Nanobody design against a bacterial DUF2203 domain-containing protein

A tyrosine on one of the target's helices marks this site, with a valine one turn along and charged side chains nearby. The target is a bacterial DUF2203 domain-containing protein, and the binder is a 125-residue nanobody. All structures and outcomes here are a model's predictions rather than experimental measurements.

Target sequence: MPIEHPAPRIFTLDEALSVFPRVTALTDHAVSAAAVVEAQLVAVKESAERRKELEAEYADVVRGWAQDVMRLGCEVKGLWLVDFDNGEGYYCWRYPEERLEYFHDYASGFTGRTKIA

Starting nanobody: QVQLVESGGGSVQAGGSLRLSCAASGSISSINAMGWFRQAPGKEREGVAALSTRNGNTYYANSVKGRFTVSLDNAKNTVYLQMNSLKPEDTALYYCAAAIVSLGGFLDSVLIEYWGQGTQVTVSA

Computed backbone of the complex, before any changes:
């Protein structure tokens, strides 16, 4: 199923920080669920049918996570990678970082991010 | 960890061709799908082409079918995008992408664990 995209929200830093604990809680749960499926994928050796089922289950966990995070107004830019649009760029967080402390402008992307001063 | 490095971008006139390359290095044994996304100014990033590294199956966006070909050189761990009959609408930053799952159809961007830095393709009328 394609991911439904609720309209993205513009955050101040304070608003992003207030939502951030909800984002980390959703992500921790999804990471744990995905890890269970990933362990099963490592263990399956010879069944192409079983592997496809597990890959679909993994994808469902990740997509459910992305939907939940986007309902909070965030954008998902990749696996466990969450951006909070502030009108000039993104406050940027990726599991397992403990804090929301990075920013990048619209052009720079994840690799160009810097700590929030 | 996996690093993806794109090359081959540039400027070309409509009707021309370009070949993009994406070299993968690092812990690449975990990768089961590779492909290409693109982002034009003011538009969302969209899937262009992908292939399963497990079985070699390929997938294309409708807008590029018959014009673009994705392929993999396993010896070099390099995925290619051959772009023929280029149109101004193909102008975009092109990103290499890799995922740990190989699903039928296009790579879903939320499943992409590794992204390249992007290479610009500009097609003039």
């Amino acid at each position: 199923m394609p991911i439904e995209h609720p309209a993205p929200r513009i955050f101040t830093l304070d608003e992003a920080l207030s939502v951030f604990p909800r984002v980390t809680a959703l992500t921790d749960h999804a990471v744990s669920a995905a890890a269970v499926v990933e362990a099963q994928l490592v263990a399956v050796k010879e069944s192409a049918e079983r592997r496809k089922e597990l890959e679909a289950e993994y994808a469902d966990v990740v997509r459910g996570w992305a939907q939940d995070v986007m309902r909070l107004g965030c954008e998902v830019k990749g696996l466990w990678l969450v951006d909070f649009d502030n009108g000039e760029g993104y406050y940027c967080w990726r599991y397992p970082e403990e804090r929301l402390e990075y920013f990048h402008d619209y052009a720079s992307g994840f690799t160009g991010r810097t700590k929030i001063a | 960890q996996v690093q993806l490095v794109e090359s081959g971008g540039g400027s070309v006139q409509a009707g021309g061709s370009l070949r993009l390359s994406c070299a993968a290095s690092g812990s690449i044994s975990s990768i089961n799908a590779m492909g290409w996304f693109r982002q034009a100014p003011g538009k969302e990033r969209e899937g262009v082409a992908a292939l399963s590294t497990r079985n070699g199956n390929t997938y294309y966006a409708n807008s590029v079918k018959g014009r673009f070909t994705v392929s993999l050189d396993n010896a070099k761990n390099t995925v290619y995008l051959q772009m023929n009959s280029l149109k101004p609408e193909d102008t975009a930053l092109y990103y290499c992408a890799a995922a740990i799952v190989s699903l039928g159809g296009f790579l879903d961007s939320v499943l992409i664990e590794y992204w390249g830095q992007g290479t610009q393709v500009t097609v003039s009328a």

Numbering is sequential along each chain, with no antibody scheme. Initially, the binder's CDR3 loop lies against target Glu55, Tyr58, Ala59 and Val62 and forms backbone hydrogen bonds with target Leu79. Each variant makes substitutions in the current lead and is compared with it.

1. Val110 to Leu, Leu111 to Trp and Glu113 to Ser, all in CDR3, are predicted to improve binding. Trp111 lies against target Ala59, Val62 and Arg63, Leu110 keeps only Val62 of its predecessor's partners, and Ser113 hydrogen-bonds to target Tyr58. The nanobody repositions, giving up its backbone bonds to target Leu79 and salt bridge to Arg63, while CDR1 gains hydrogen bonds to target Val42, Arg51 and Glu55. This becomes the current lead.

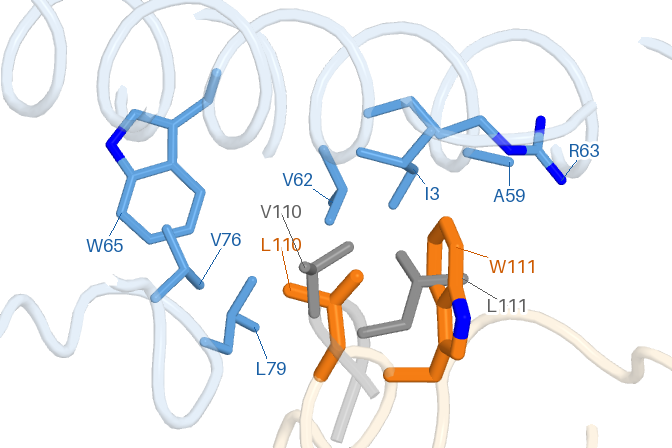
Val110 to Leu and Leu111 to Trp near target Ala59, Val62 and Arg63, with old side chains gray, new ones orange and target residues blue. Dashes in these pictures mark polar contacts in a single prediction; the text follows the consensus of the predictions, so the two can differ.

2. Val101 to Leu, Leu110 to Pro and Trp111 to Leu bring a large predicted loss. All three CDR3 positions touch the target helix between Glu55 and Arg63 in the lead, but the variant cannot be placed reliably. Proline's restricted backbone may distort the loop.

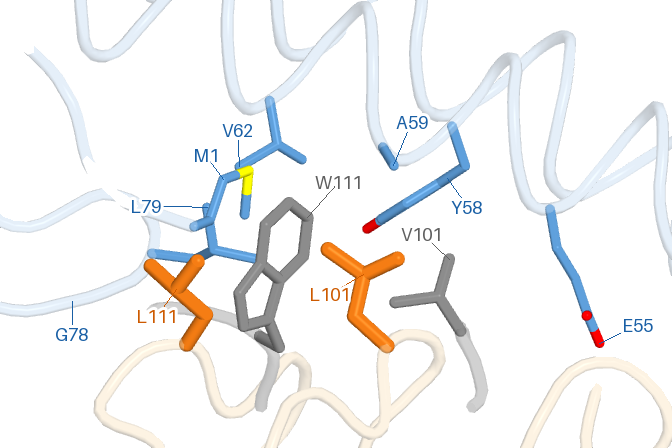
Val101 to Leu and Trp111 to Leu beside target Tyr58, Ala59 and Val62.

3. For Ile100 to Arg and Ser102 to Val in CDR3, the predicted effect is strongly negative, and the binding mode becomes uncertain. Ile100 normally rests against target Glu38 and Tyr58. Arginine could pair with the glutamate but may be too long here, while valine removes a hydroxyl near target Glu55.

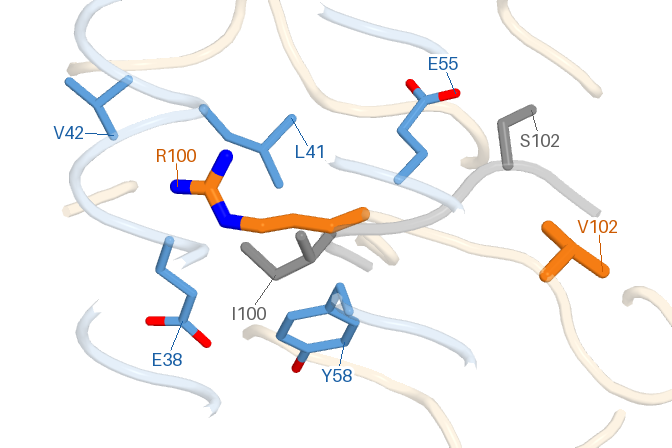
Ile100 to Arg and Ser102 to Val with target Glu38, Glu55 and Tyr58.

4. Ser29 to Leu (CDR1), Arg54 to Phe (CDR2) and Ile112 to Tyr (CDR3) are predicted to impair binding severely. No dependable complex emerges. Leucine cannot reproduce Ser29's side-chain bond to the target Val42 backbone, nor phenylalanine Arg54's salt bridge to target Glu55.

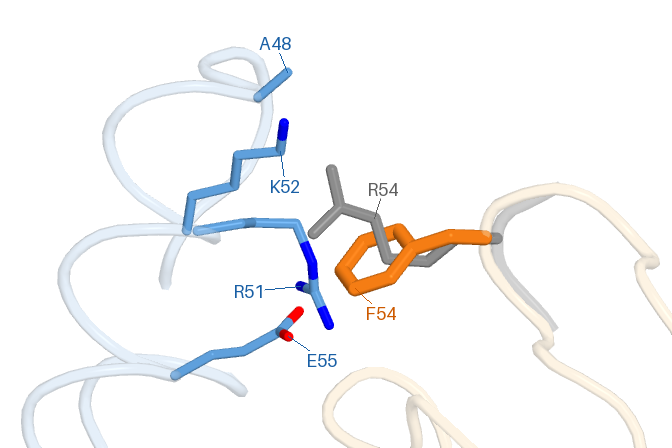
Arg54 to Phe near target Arg51 and Glu55, with the variant overlaid on the earlier pose.

5. Ser30 to Gln (CDR1), Val101 to Leu and Leu110 to Trp give a predicted loss. Gln30 hydrogen-bonds to target Glu38, Leu101 keeps the same partners, and Trp110 reaches beyond target Val62 to Ile3, Ala66 and Val76. However, binder Ser109 and Ser113 lose their bonds to target Lys77 and Tyr58, so the added bulk may displace the loop.

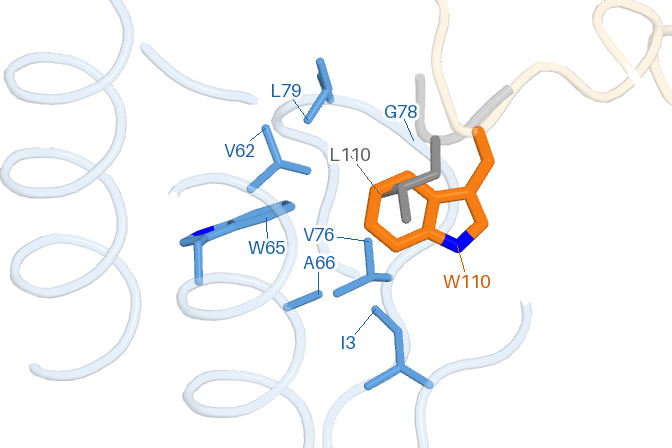
Leu110 to Trp among target Ile3, Val62, Ala66 and Val76.

6. The predicted effect of Ser30 to Gly, Ile100 to Pro and Trp111 to Leu is negative. Pro100 keeps target Tyr58 but trades Glu38 for Leu41, and Leu111 meets the same residues as tryptophan with a smaller surface. Binder Asp108 regains its salt bridge to target Arg63, while hydrogen bonds to target Arg51 and Lys77 disappear.

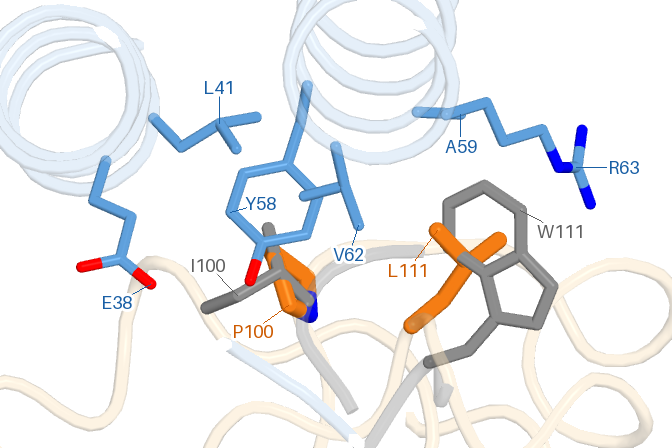
Trp111 to Leu and Ile100 to Pro with target Leu41, Tyr58, Val62 and Arg63.

7. Leu110 to Val and Trp111 to Leu, which restore two starting residues, are predicted to impair binding. Both still touch target Val62, but position 111 no longer reaches Arg63, and binder Ser29 and Ser109 lose their hydrogen bonds. The larger pair appears to seat the nanobody better, though its members' contributions cannot be separated.

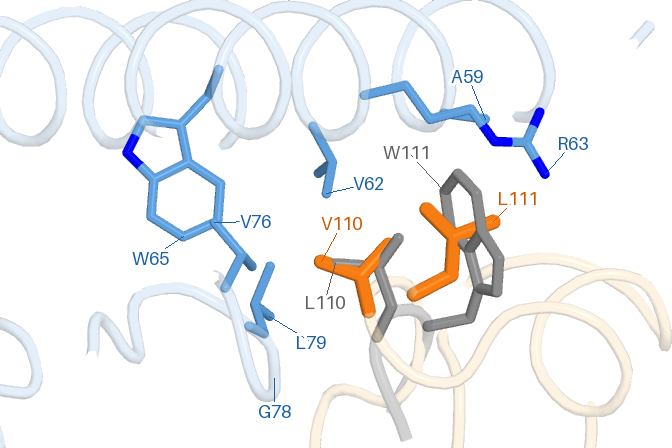
Leu110 to Val and Trp111 to Leu near target Ala59, Val62 and Arg63.

8. A predicted loss follows Ile100 to Phe and Tyr114 to Asn in CDR3. Phe100 keeps the contacts with target Glu38 and Tyr58. Asn114, probably too short, loses the tyrosine's hydrogen bond and packing with Glu38, and binder Ser113 lets go of Tyr58.

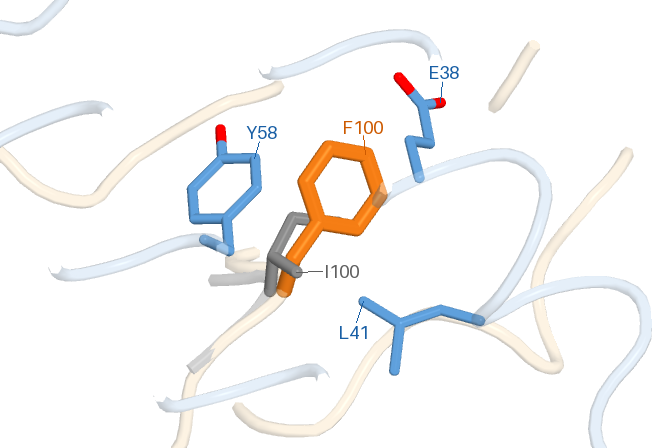
Ile100 to Phe beside target Glu38, Leu41 and Tyr58.

9. Leu103 to Ala and Leu110 to His, both in CDR3, have a strongly negative predicted effect. Position 103 stays peripheral, but the nanobody moves, and His110 leaves target Val62 to graze the stretch from Val76 to Leu79. A polar ring may suit this hydrophobic spot poorly.

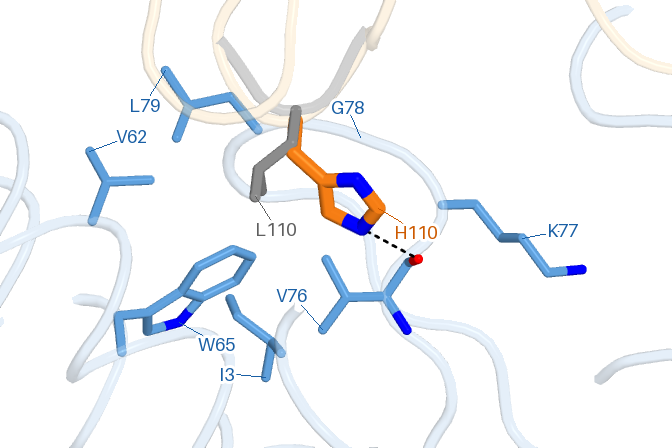
Leu110 to His near target Val62, Val76 and Leu79.

10. Ile100 to Gly, Leu110 to Ile and Ser113 to Glu produce a large predicted loss, with no trustworthy placement. Glycine removes the side chain lying against target Glu38 and Tyr58, and glutamate replaces the small hydroxyl bonded to Tyr58. Together they may undermine the hold on that tyrosine.

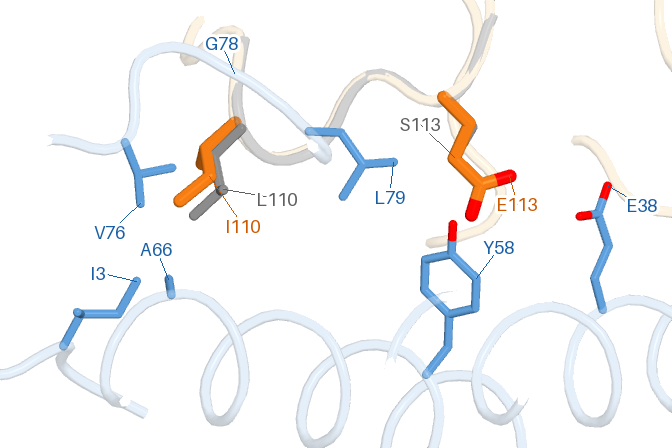
Leu110 to Ile and Ser113 to Glu, overlaid on the earlier pose, with target Glu38, Tyr58 and Val76.

11. Ser29 to Asp and Asn32 to Tyr in CDR1, with Ser109 to Gly in CDR3, are predicted to impair binding sharply. The model cannot settle on a complex. All three original residues make hydrogen bonds: Ser29 to target Val42 and Arg51, Asn32 to target Arg51 and Glu55, and Ser109 to the target Lys77 backbone.

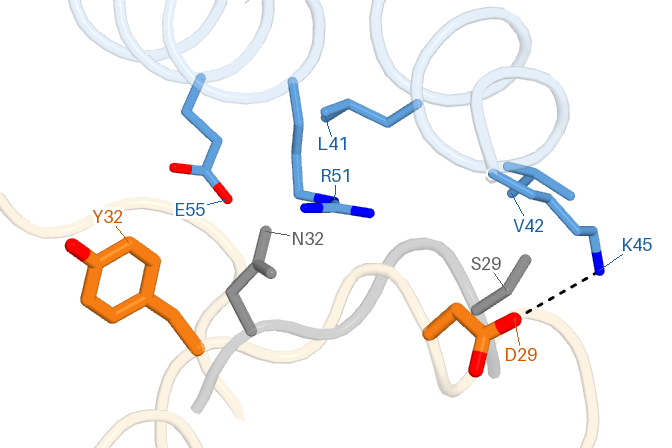
Ser29 to Asp and Asn32 to Tyr near target Val42, Arg51 and Glu55.

12. With Ser27 to Asp (CDR1), Asn32 to Tyr and Ser102 to Leu, the predicted loss is large and the docking unresolved. Aspartate puts a charge where Ser27 meets hydrophobic target Val42. The other two substitutions add bulk near target Glu55, where space may be limited.

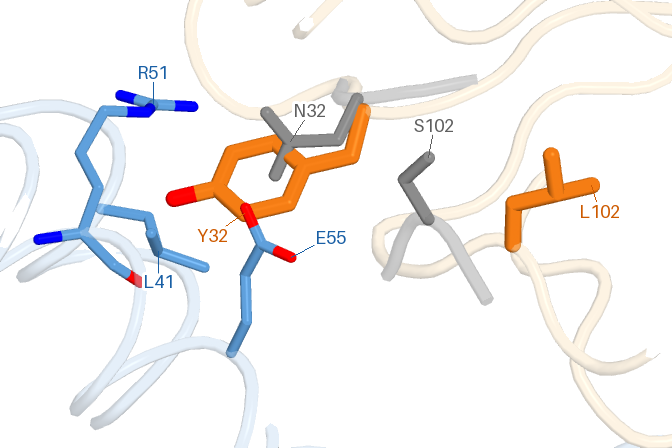
Asn32 to Tyr and Ser102 to Leu, overlaid on the earlier pose, with target Arg51 and Glu55.

13. Leu110 to Pro, Ser113 to Tyr and Tyr114 to Ser have a strongly negative predicted effect. No reliable arrangement is found. The lead's contacts with target Val62, Tyr58 and Glu38, respectively, are all disturbed at once, so no single cause stands out.

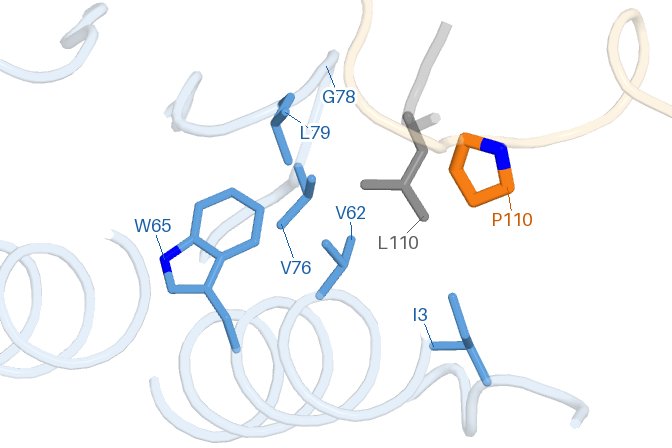
Leu110 to Pro, overlaid on the earlier pose, near target Val62, Trp65 and Val76.

14. Asn57 to Gly (CDR2), Val101 to Gly and Leu110 to Ile leave predicted binding essentially unchanged. Position 57 stays out of the interface, and Gly101 only skims the helix that valine rested on. Ile110 adds target Trp65 and Val76 to its Val62 contact, perhaps compensating. The current lead is retained.

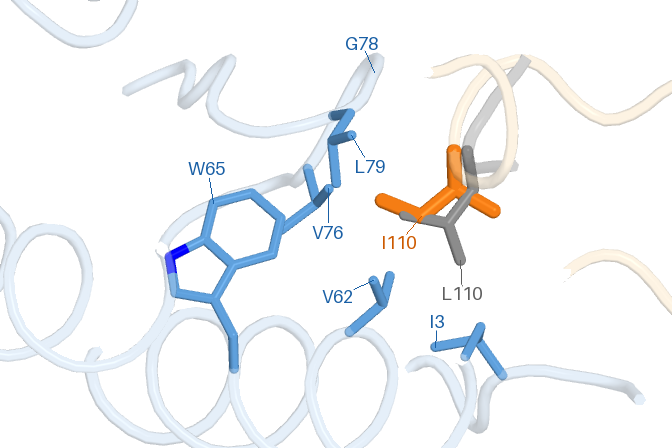
Leu110 to Ile among target Val62, Trp65 and Val76.

15. Leu103 to Phe, Leu110 to Gln and Tyr114 to Phe are predicted to impair binding greatly, leaving the complex poorly defined. Glutamine brings a polar amide to target Val62, and Phe114 lacks the hydroxyl for bonding to target Glu38. Either could contribute.

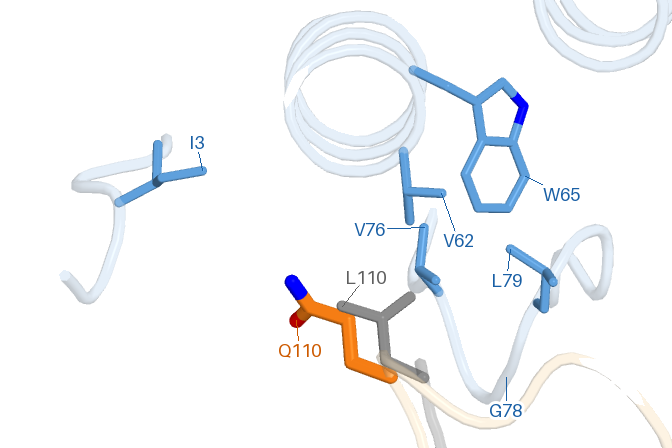
Leu110 to Gln near target Val62, Trp65 and Val76.

16. Asn32 to Gly, Ile100 to Val and Ile112 to Val yield a predicted gain. Val100 keeps target Glu38 and Tyr58, and Val112 still just brushes target Leu79. Gly32 gives up the bonds to target Arg51 and Glu55, but the binder's Ser102 backbone now bonds to Glu55. Smaller side chains may allow a closer fit. All three are carried into the current lead.

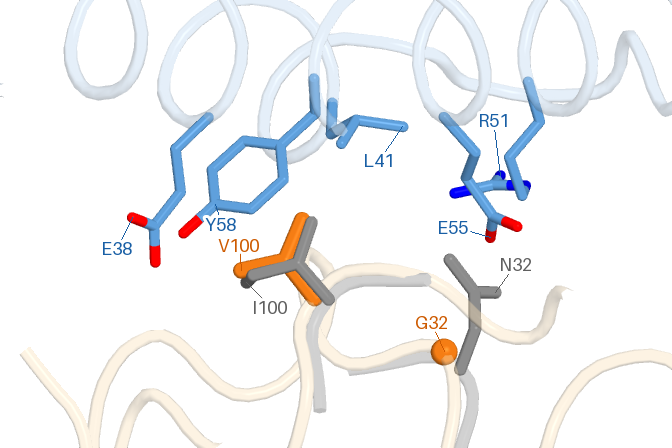
Ile100 to Val and Asn32 to Gly with target Glu38, Arg51, Glu55 and Tyr58.

17. The predicted effect of Thr53 to Arg (CDR2) and Leu103 to Trp is positive. Neither residue at 53 holds a lasting contact, and Trp103 only adds a light touch on target Arg63 to those on Glu55 and Ala59. Binder Val101 loosens from target Glu55 and Tyr58. The contacts do not explain the gain, but both substitutions join the current lead.

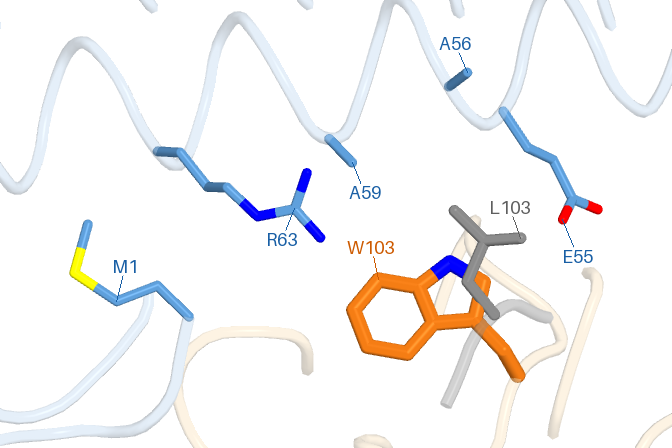
Leu103 to Trp near target Glu55, Ala59 and Arg63.

18. Ala99 to Gly, Val101 to Ala and Asp108 to Glu, all in CDR3, result in a predicted loss. Positions 99 and 108 remain clear of the target. Ala101 settles against target Glu55, while binder Ser102 loses its backbone bond to that residue, possibly through a change in loop shape.

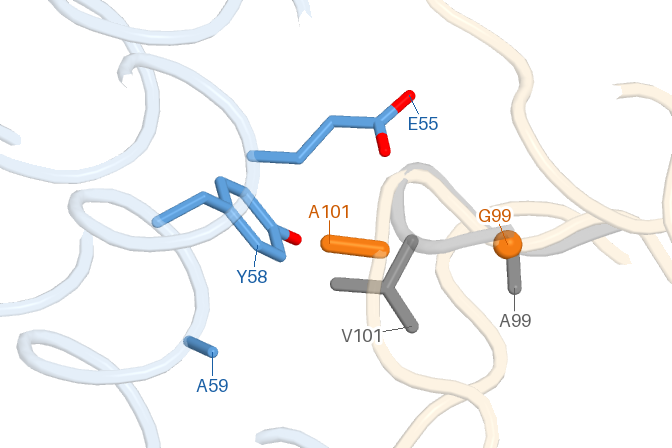
Val101 to Ala and Ala99 to Gly near target Glu55, Tyr58 and Ala59.

Variant 17 is the best design overall, combining the substitutions of variants 1, 16 and 17. Its predicted binding is far better than the starting nanobody's, and its interface is modelled with confidence.

Final nanobody: QVQLVESGGGSVQAGGSLRLSCAASGSISSIGAMGWFRQAPGKEREGVAALSRRNGNTYYANSVKGRFTVSLDNAKNTVYLQMNSLKPEDTALYYCAAAVVSWGGFLDSLWVSYWGQGTQVTVSA

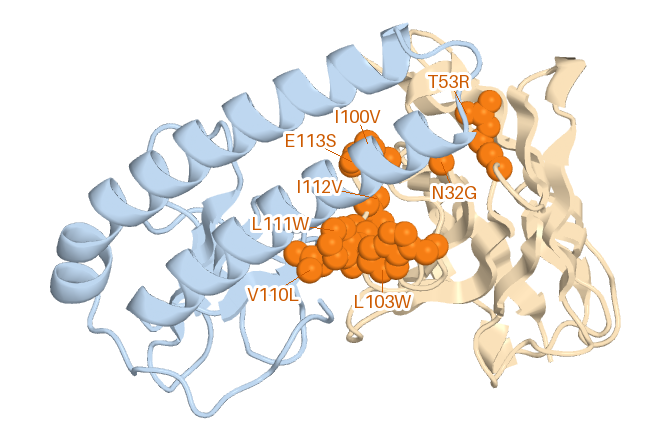
The final complex, with the target pale blue, the binder pale orange and side chains that differ from the start as orange spheres.

The predictions favor hydrophobic cover of the target's helix, edged with hydrogen bonds. In the binder, that means leucine or perhaps isoleucine at 110 against target Val62, tryptophan at 111 over target Ala59, Val62 and Arg63, and valine or isoleucine at 100 against target Glu38 and Tyr58. Around these, they favor Ser113 bonding to target Tyr58, Tyr114 and Ser30 to target Glu38, and Ser102 and Arg54 to target Glu55. Binder Ser29 and Ser109 hold the target backbone at Val42 and Lys77, and framework Gln39 bonds to target Thr111.

The predictions argue against proline or polar residues at binder position 110, tyrosine at 32, bulkier hydrophobic residues at 102, and replacing Ser29, Trp111 or Tyr114. Every variant changes several positions, so these preferences are inferences from combinations.